Tuning a minibinder against an archaeal DUF371 protein

The target, an archaeal DUF371 domain-containing protein: MKEEVVARGHPNVRATHRTTLEVTKEKDLTPRGDCIIGVRADKSLKDFNDEIKDWLRKGMPVLIEVLLPDYGLKDFLKAYGSPKLTFKHETDIVIRKSEFVCDRTLAIKSSKSARDIDREIVELLKDPKTELLLIVKPLKK

The starting binder, 72 residues long: PSEDEKFLEKLEEELRELRTKAAMFIEVLQEYRNASSSGDEEKSAKLFRELKRIAMDILDYIHEIEQLLRQR

Backbone model:
Amino acid sequence: MKEEVVARGHPNVRATHRTTLEVTKEKDLTPRGDCIIGVRADKSLKDFNDEIKDWLRKGMPVLIEVLLPDYGLKDFLKAYGSPKLTFKHETDIVIRKSEFVCDRTLAIKSSKSARDIDREIVELLKDPKTELLLIVKPLKK
Amino acid sequence: PSEDEKFLEKLEEELRELRTKAAMFIEVLQEYRNASSSGDEEKSAKLFRELKRIAMDILDYIHEIEQLLRQR
């Protein structure tokens, strides 16, 4: 059981945000979007499969992988769902270190934000051709 | 550091982040006003979505501040 989101890099990926991490379906990114690590995503929260939505809505833990398949590079973070998750947002997927939930929120109490992602991964994500996989799976035990 | 010092440091950190986002909101709002007055609908729409993102960051920081104060 897992959900996979495919996205791309962008020259303005900085990944310096101290408390959040974001992947978005939008194609544009300015340097102000310092939480965004991937653009042109193929899915948003509304597109997540029911098994993962149900798991997250129970407040259960997930392992989230940030994978660059062309380079064999990965990073991992642990986070939690919440009964407050809506899965209605059409473009943005946000992972938060805090417990704040809005329509953009996928997961809370994350072990990492954008600034915590491996800097080698971040540099490669400045290339718009770089493929990013965001993989969300139940963390059992 | 004492528990009081840790609390105050965390509160100050959240307030500094909030201040930074509020300043950014003001900058983007001015850009939005300029794009709107020039009739650039595509740019206006993009800037408005950016305002919404910043607003959610602001709410996140306010939520954290409120949680910190409630615990005392």
């Amino acid at each position: 059981m897992k959900e996979e989101v495919v996205a791309r890099g962008h020259p303005n990926v900085r990944a310096t945000h101290r408390t959040t991490l974001e992947v978005t379906k939008e194609k544009d990114l300015t340097p102000r979007g310092d939480c965004i690590i991937g653009v042109r995503a193929d899915k948003s929260l509304k597109d997540f499969n029911d098994e993962i939505k149900d798991w997250l809505r129970k407040g259960m833990p997930v392992l989230i992988e940030v994978l660059l398949p062309d380079y064999g590079l990965k990073d991992f973070l642990k986070a939690y769902g919440s009964p407050k998750l809506t899965f209605k947002h059409e473009t943005d997927i946000v992972i938060r270190k805090s417990e704040f939930v809005c329509d953009r929120t996928l997961a809370i109490k994350s072990s990492k934000s954008a600034r915590d992602i491996d800097r080698e991964i971040v540099e490669l994500l400045k290339d718009p051709k770089t493929e990013l996989l965001l993989i969300v799976k139940p963390l059992k035990k | 550091p004492s528990e009081d010092e840790k609390f105050l440091e965390k509160l100050e950190e959240e307030l500094r982040e909030l201040r930074t986002k509020a300043a950014m909101f003001i900058e983007v709002l001015q850009e939005y006003r300029n794009a709107s007055s020039s009739g650039d609908e595509e740019k206006s729409a993009k800037l408005f979505r950016e305002l919404k993102r910043i607003a959610m960051d602001i709410l996140d920081y306010i939520h954290e501040i409120e949680q910190l104060l409630r615990q005392r």

Two binder helices face a site made of target strands and loops. The strands present Glu22, Asp92 and Arg96, while the loops add Arg18, Glu26, Arg32, Asp34, Phe100 and Arg104, among others. All structures and binding outcomes here are computed, and none has been tested by experiment. Each trial mutates the current lead, which at first is the starting binder.

1. What do R53Q and E64K do together? In the binder's second helix, Arg53 forms salt bridges with target Glu22, Glu26 and Asp92, and Glu64 rests against target Ser98. The pair comes out far behind in the prediction. No reliable binding pose emerges, but a likely cost is that neutral glutamine cannot balance three acidic groups.

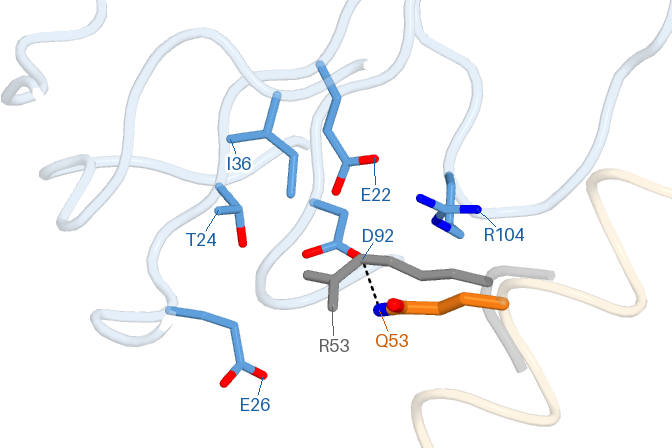
R53Q near target Glu22, Glu26 and Asp92, with the old side chain gray, the new one orange and target residues blue. These views use one predicted model apiece and draw its polar contacts as dashes; the text goes by what most predictions agree on, which may be fewer bonds.

2. How does shortening two acids, with E50D and E64D, affect binding? Binder Glu50 hydrogen-bonds to target Thr30 and pairs with target Arg32, while binder Glu64 meets target Ser98. The calculation disfavors the change. Asp50 holds no steady contact and Asp64 only grazes the serine, suggesting that the right charge also needs enough reach.

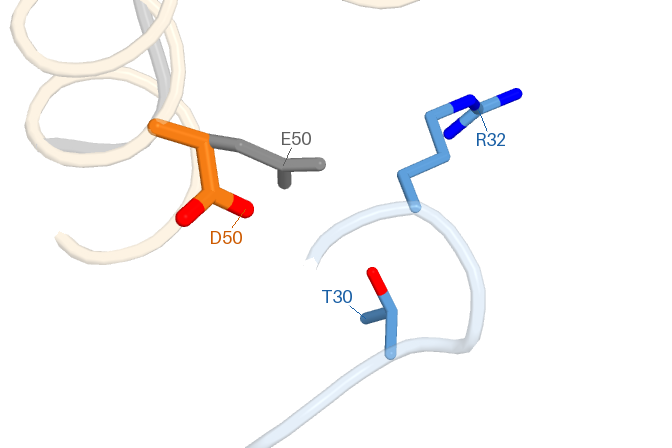
E50D beside target Thr30 and Arg32.

3. What follows from L47D, Y61T and E64H? Binder Leu47 brushes target Arg32, Tyr61 hydrogen-bonds to target Thr19, and Glu64 lies on target Ser98. This is a poorer predicted binder. His64 packs against target Thr19 and Ser98, but Asp47 and Thr61 find no lasting partner. Binder Met24 and Glu50 also stop packing on target Arg32, and Glu50 loses its salt bridge there, which may outweigh new bridges from the first helix.

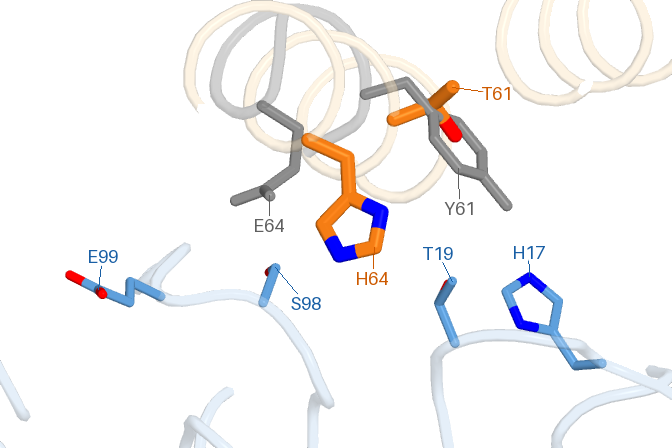
E64H and Y61T near target His17, Thr19, Ser98 and Glu99.

4. How does the binder respond to R53E, D60M and E64D? Its Arg53 serves the target's acidic cluster, Asp60 bonds with target Arg96 and Ser98, and Glu64 touches that same serine. The set is predicted to impair binding severely. Glu53 now sits near the like charge of target Asp92, and Asp64 hardly makes contact. Met60 packs on target Thr20, Arg96 and Phe100, but greasy contact probably cannot replace the lost salt bridges.

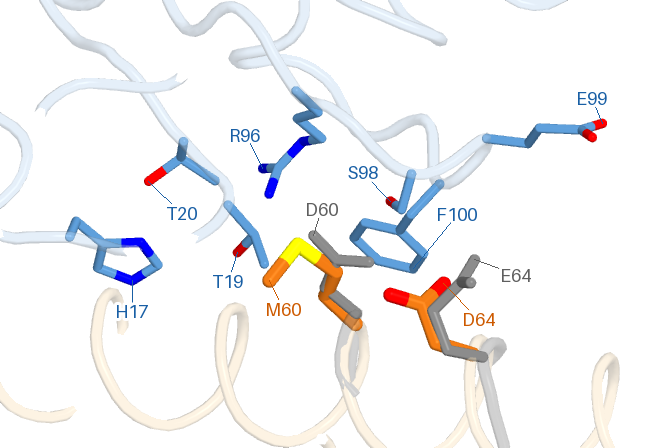
D60M and E64D near target Thr19, Thr20, Arg96, Ser98 and Phe100.

5. What about V28I, E31H and Y61V? In the binder's first helix, Val28 packs against target Arg32 and Glu31 pairs with its charge, while in the second, Tyr61 bonds to target Thr19. The calculation strongly disfavors this trio. The model cannot place the binder with confidence. Removing an acid while adding bulk beside the arginine is one plausible cause.

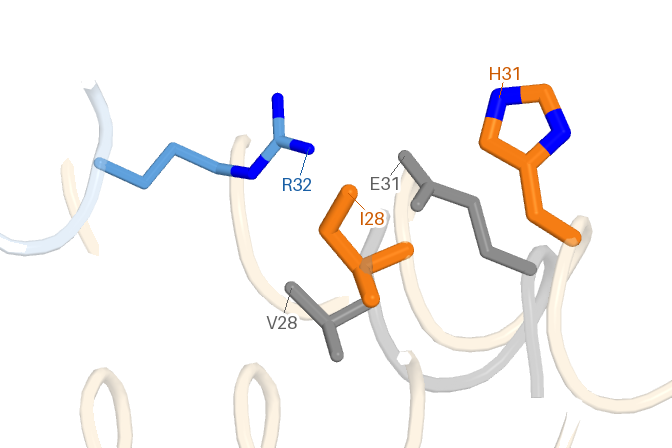
V28I and E31H around target Arg32.

6. Where do R49N and D60Y take the design? Binder Arg49 forms a salt bridge with target Glu26, and binder Asp60 forms another with target Arg96. The result is a much poorer predicted binder. Its position on the target is uncertain, perhaps because two charge pairs along the second helix disappear at once.

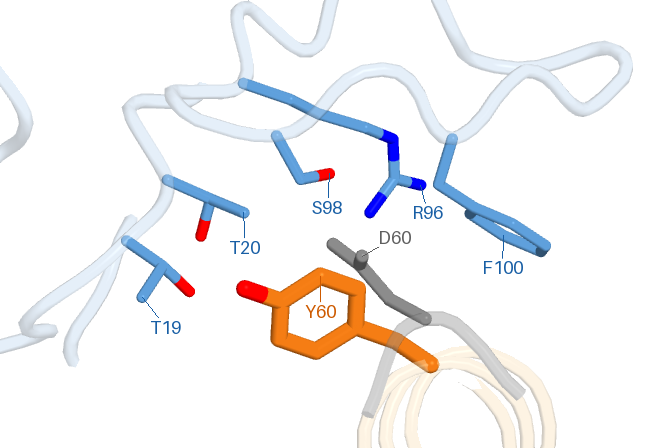
D60Y near target Thr20, Arg96, Ser98 and Phe100.

7. What happens when V28A and L59A trim two hydrophobic side chains? Binder Val28 lies against target Arg32, and binder Leu59 against target Phe100. This pair comes out ahead in the prediction and becomes the current lead. Both alanines keep those contacts. Binder Glu13 gains a salt bridge to target Arg18, Arg53 packs on target Glu22, and Glu50 shifts its packing from target Arg32 to Thr30. Small, helix-friendly side chains may let the binder settle more comfortably.

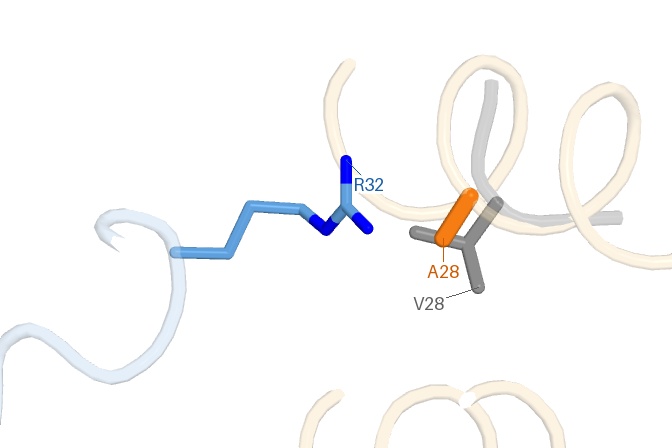
V28A beside target Arg32.

8. What is the effect of M24D with Y61F? Binder Met24 packs on target Arg32, and the hydroxyl of binder Tyr61 can hydrogen-bond to target Thr19. The combination is predicted to be harmful. Asp24 touches the arginine without forming a salt bridge, Phe61 moves onto target His17, and binder Asp57 loses its hold on that histidine. That loss and the smaller packing surface at position 24 could both contribute.

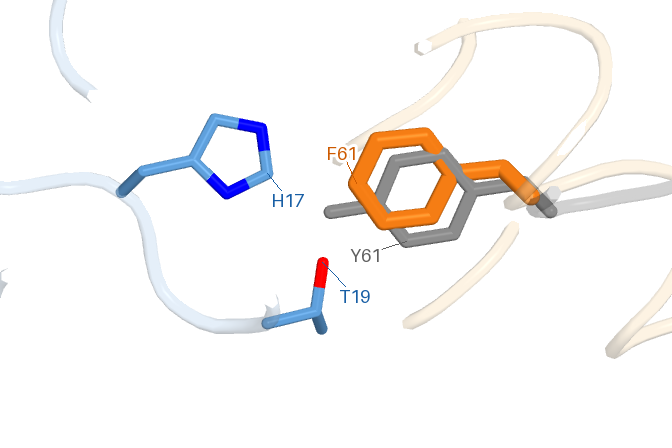
Y61F near target His17 and Thr19.

9. How do R49K, R53T and D57F play out? Binder Arg49 pairs with target Glu26, Arg53 engages the acidic cluster, and Asp57 hydrogen-bonds to target His17. The variant falls far behind in the prediction. Lys49 preserves its salt bridge and Phe57 packs on target His17, Thr20 and Cys35, but Thr53 merely skims target Arg104. The abandoned acidic cluster is the likeliest explanation.

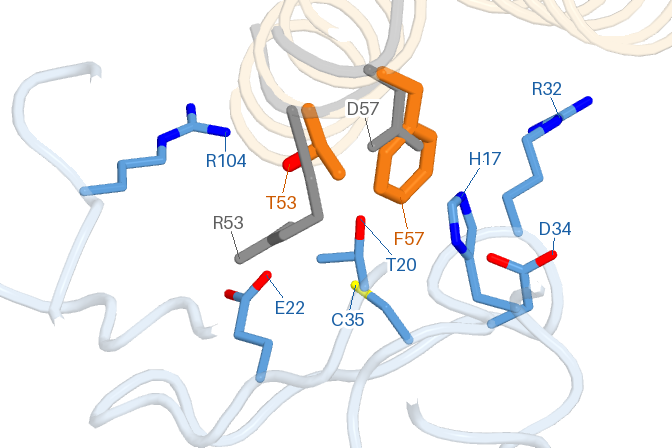
R53T and D57F near target His17, Thr20, Glu22, Cys35 and Arg104.

10. What comes of E17T, R53F and D60Y? Binder Glu17 pairs with target Arg18, Arg53 with the target's three acids, and Asp60 with target Arg96. Together the mutations are predicted to be very harmful. No trustworthy complex is found, presumably because aromatic rings and a hydroxyl cannot supply the charges these partners need.

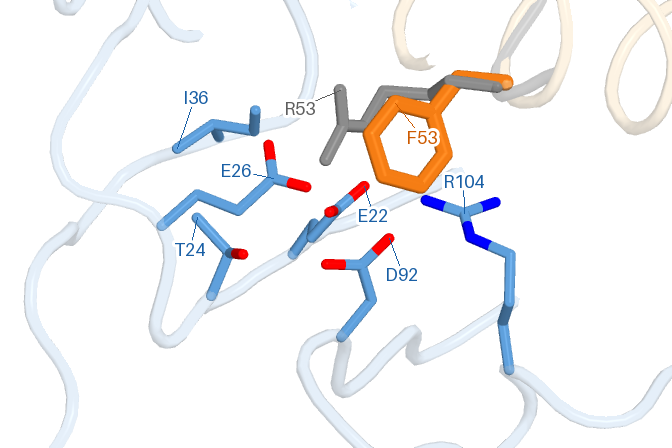
R53F, laid onto the earlier design's pose, near target Glu22, Glu26, Asp92 and Arg104.

11. How does the design fare with E31F, E50Q and H63V? Binder Glu31 and Glu50 both form salt bridges to target Arg32, while His63 lies against target Glu99 and Phe100. It is heavily disfavored by the calculation. The binding arrangement is left unresolved. Neutralizing the arginine's partners on both helices may be responsible, as may the smaller side chain at 63.

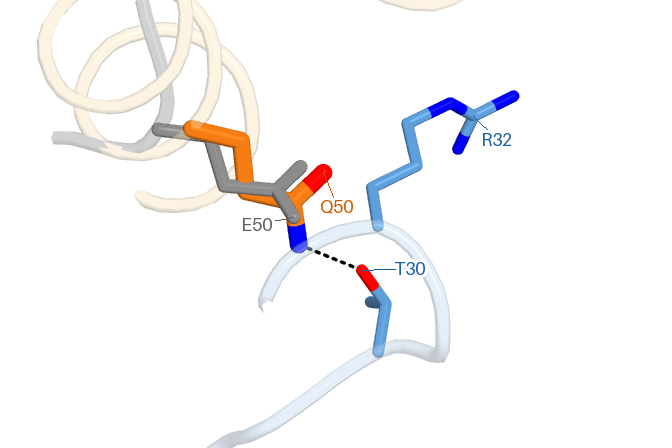
E50Q beside target Thr30 and Arg32.

12. What do E31I and A59Y bring? Binder Glu31 pairs with target Arg32, and binder Ala59 sits against target Phe100. They are predicted to impair binding greatly. With no dependable pose to inspect, the lost salt bridge and a tyrosine crowding the phenylalanine both remain possible causes.

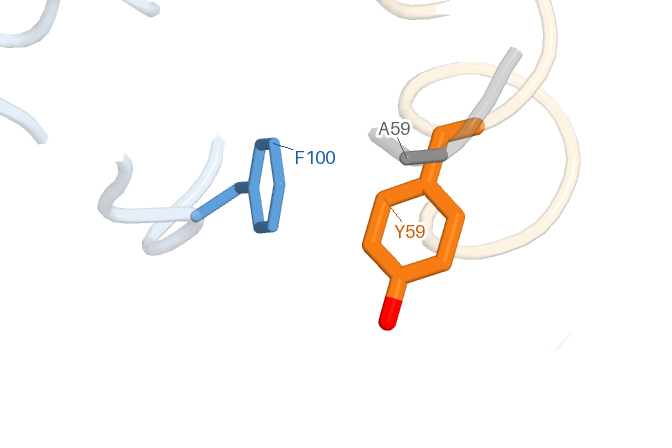
A59Y beside target Phe100.

13. How do E17W and K21R compare with the current lead? In the binder's first helix, Glu17 packs on and pairs with target Arg18, and Lys21 pairs with target Asp34. The swap is predicted to be harmless but no real gain, so it is not kept. Arg21 maintains its salt bridge, and Trp17 packs on the target arginine. A broad ring against that side chain may make up for the missing charge.

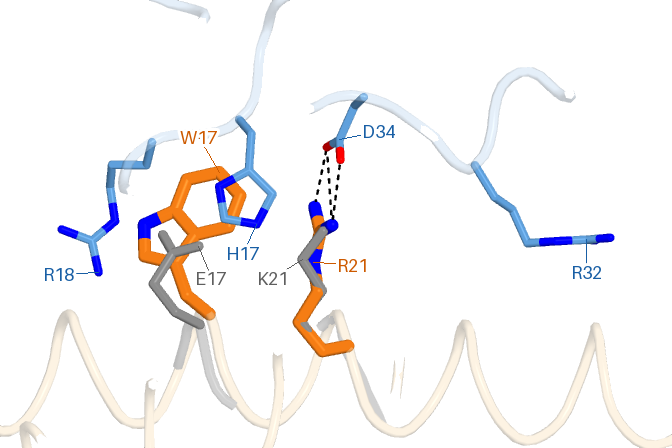
K21R and E17W near target Arg18 and Asp34.

14. What results from E31L, D57E and E64R? Binder Glu31 pairs with target Arg32, Asp57 bonds to target His17, and Glu64 rests on target Ser98. The prediction puts this variant a long way behind. Leu31 scarcely reaches the arginine, and Glu57 loses the histidine while staying near acidic target Asp34. Arg64 packs on target Thr19 and Ser98 but approaches target Arg18, so repulsion may compound the lost bonds.

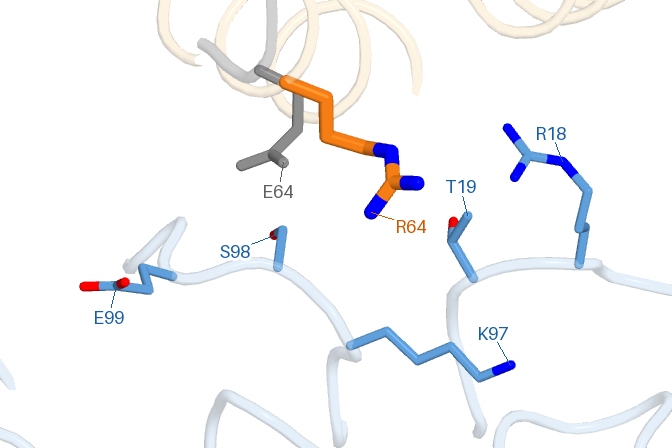
E64R near target Arg18, Thr19 and Ser98.

15. What changes with E17D, M24W and H63W? Binder Glu17 pairs with target Arg18, Met24 packs on target Arg32, and His63 meets target Glu99 and Phe100. The set is predicted to improve binding, and it becomes the current lead. Asp17 keeps the salt bridge, Trp24 covers target Asp34 as well as Arg32, and Trp63 retains both of the histidine's partners. The large rings probably bury more surface while the charge pairs survive.

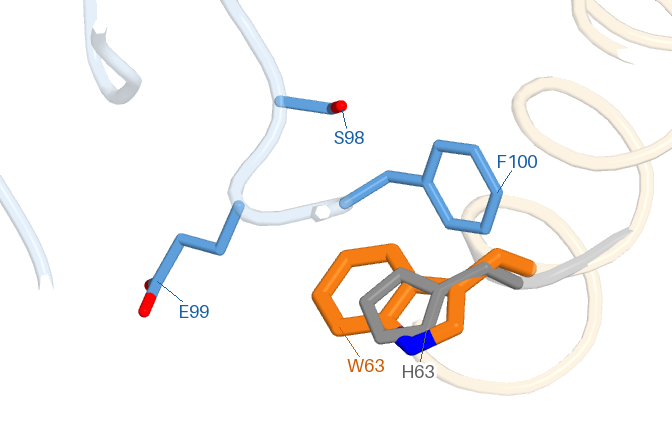
H63W beside target Ser98, Glu99 and Phe100.

16. What do K46S, M56D and Y61F make of that design? Binder Lys46 packs on target Asp28, Met56 on target Cys102, and Tyr61 now only brushes target His17, Arg18 and Thr19. The calculation favors the trio, making it the current lead. Ser46 hydrogen-bonds to target Asp28, Asp56 forms salt bridges with target Arg96 and Arg104, and binder Glu42 pairs with target Lys27. These new bonds plausibly explain the gain. Phe61 remains peripheral, and since it also appeared in trial 8, its own effect is unclear.

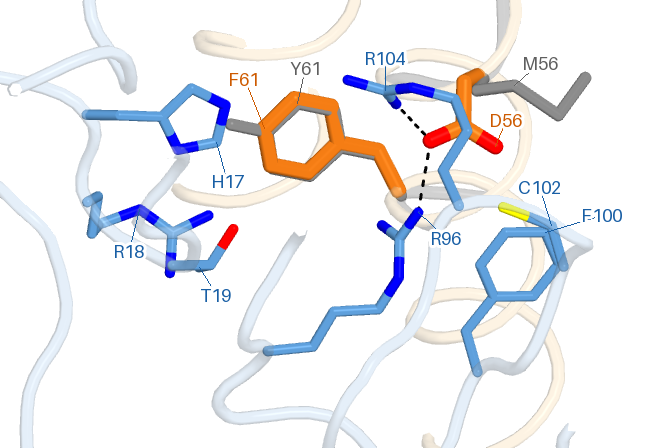
M56D and Y61F near target His17, Thr19, Arg96, Cys102 and Arg104.

The best design overall comes from trial 16 and carries E17D, M24W, V28A, K46S, M56D, L59A, Y61F and H63W. It is a far better predicted binder than the start, with a confidently modeled interface.

Its sequence: PSEDEKFLEKLEEELRDLRTKAAWFIEALQEYRNASSSGDEEKSASLFRELKRIADDIADFIWEIEQLLRQR

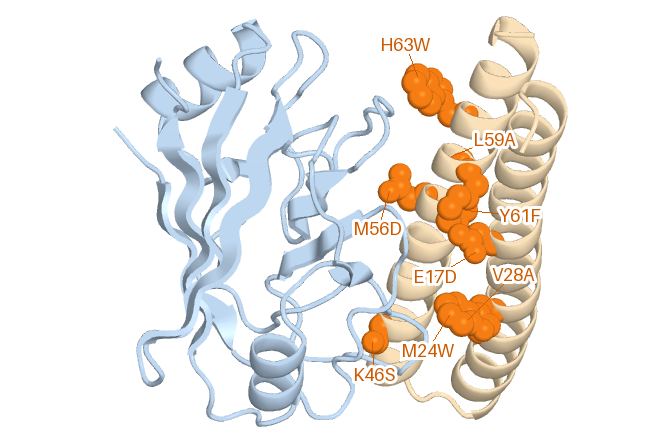
The whole final complex, with the target pale blue, the binder pale orange and side chains that differ from the start shown as orange spheres.

What does this target want from a binder? Because mutations came in groups, each position's role is an inference, but the predictions favor matched charges above all. Binder Arg53 faces target Glu22, Glu26 and Asp92, and every variant replacing it falls far behind. Binder Glu31 and Glu50 hold target Arg32, Asp56 engages target Arg96 and Arg104, and Asp60 bonds to target Arg96 and Ser98. In support, bases at binder positions 21 and 49 meet target Asp34 and Glu26, binder Asp57 bonds to target His17, and binder Ser46 to target Asp28. Binder position 17 appears more tolerant, accepting an acid or tryptophan.

For packing, the predictions favor tryptophan at binder positions 24 and 63 and alanine at 28 and 59, placing one large and one small side chain by each of target Arg32 and Phe100. They argue against trading the central charges for neutral or hydrophobic groups, shortening binder Glu50, adding bulk at binder positions 28 and 59, or putting a positive charge at binder position 64.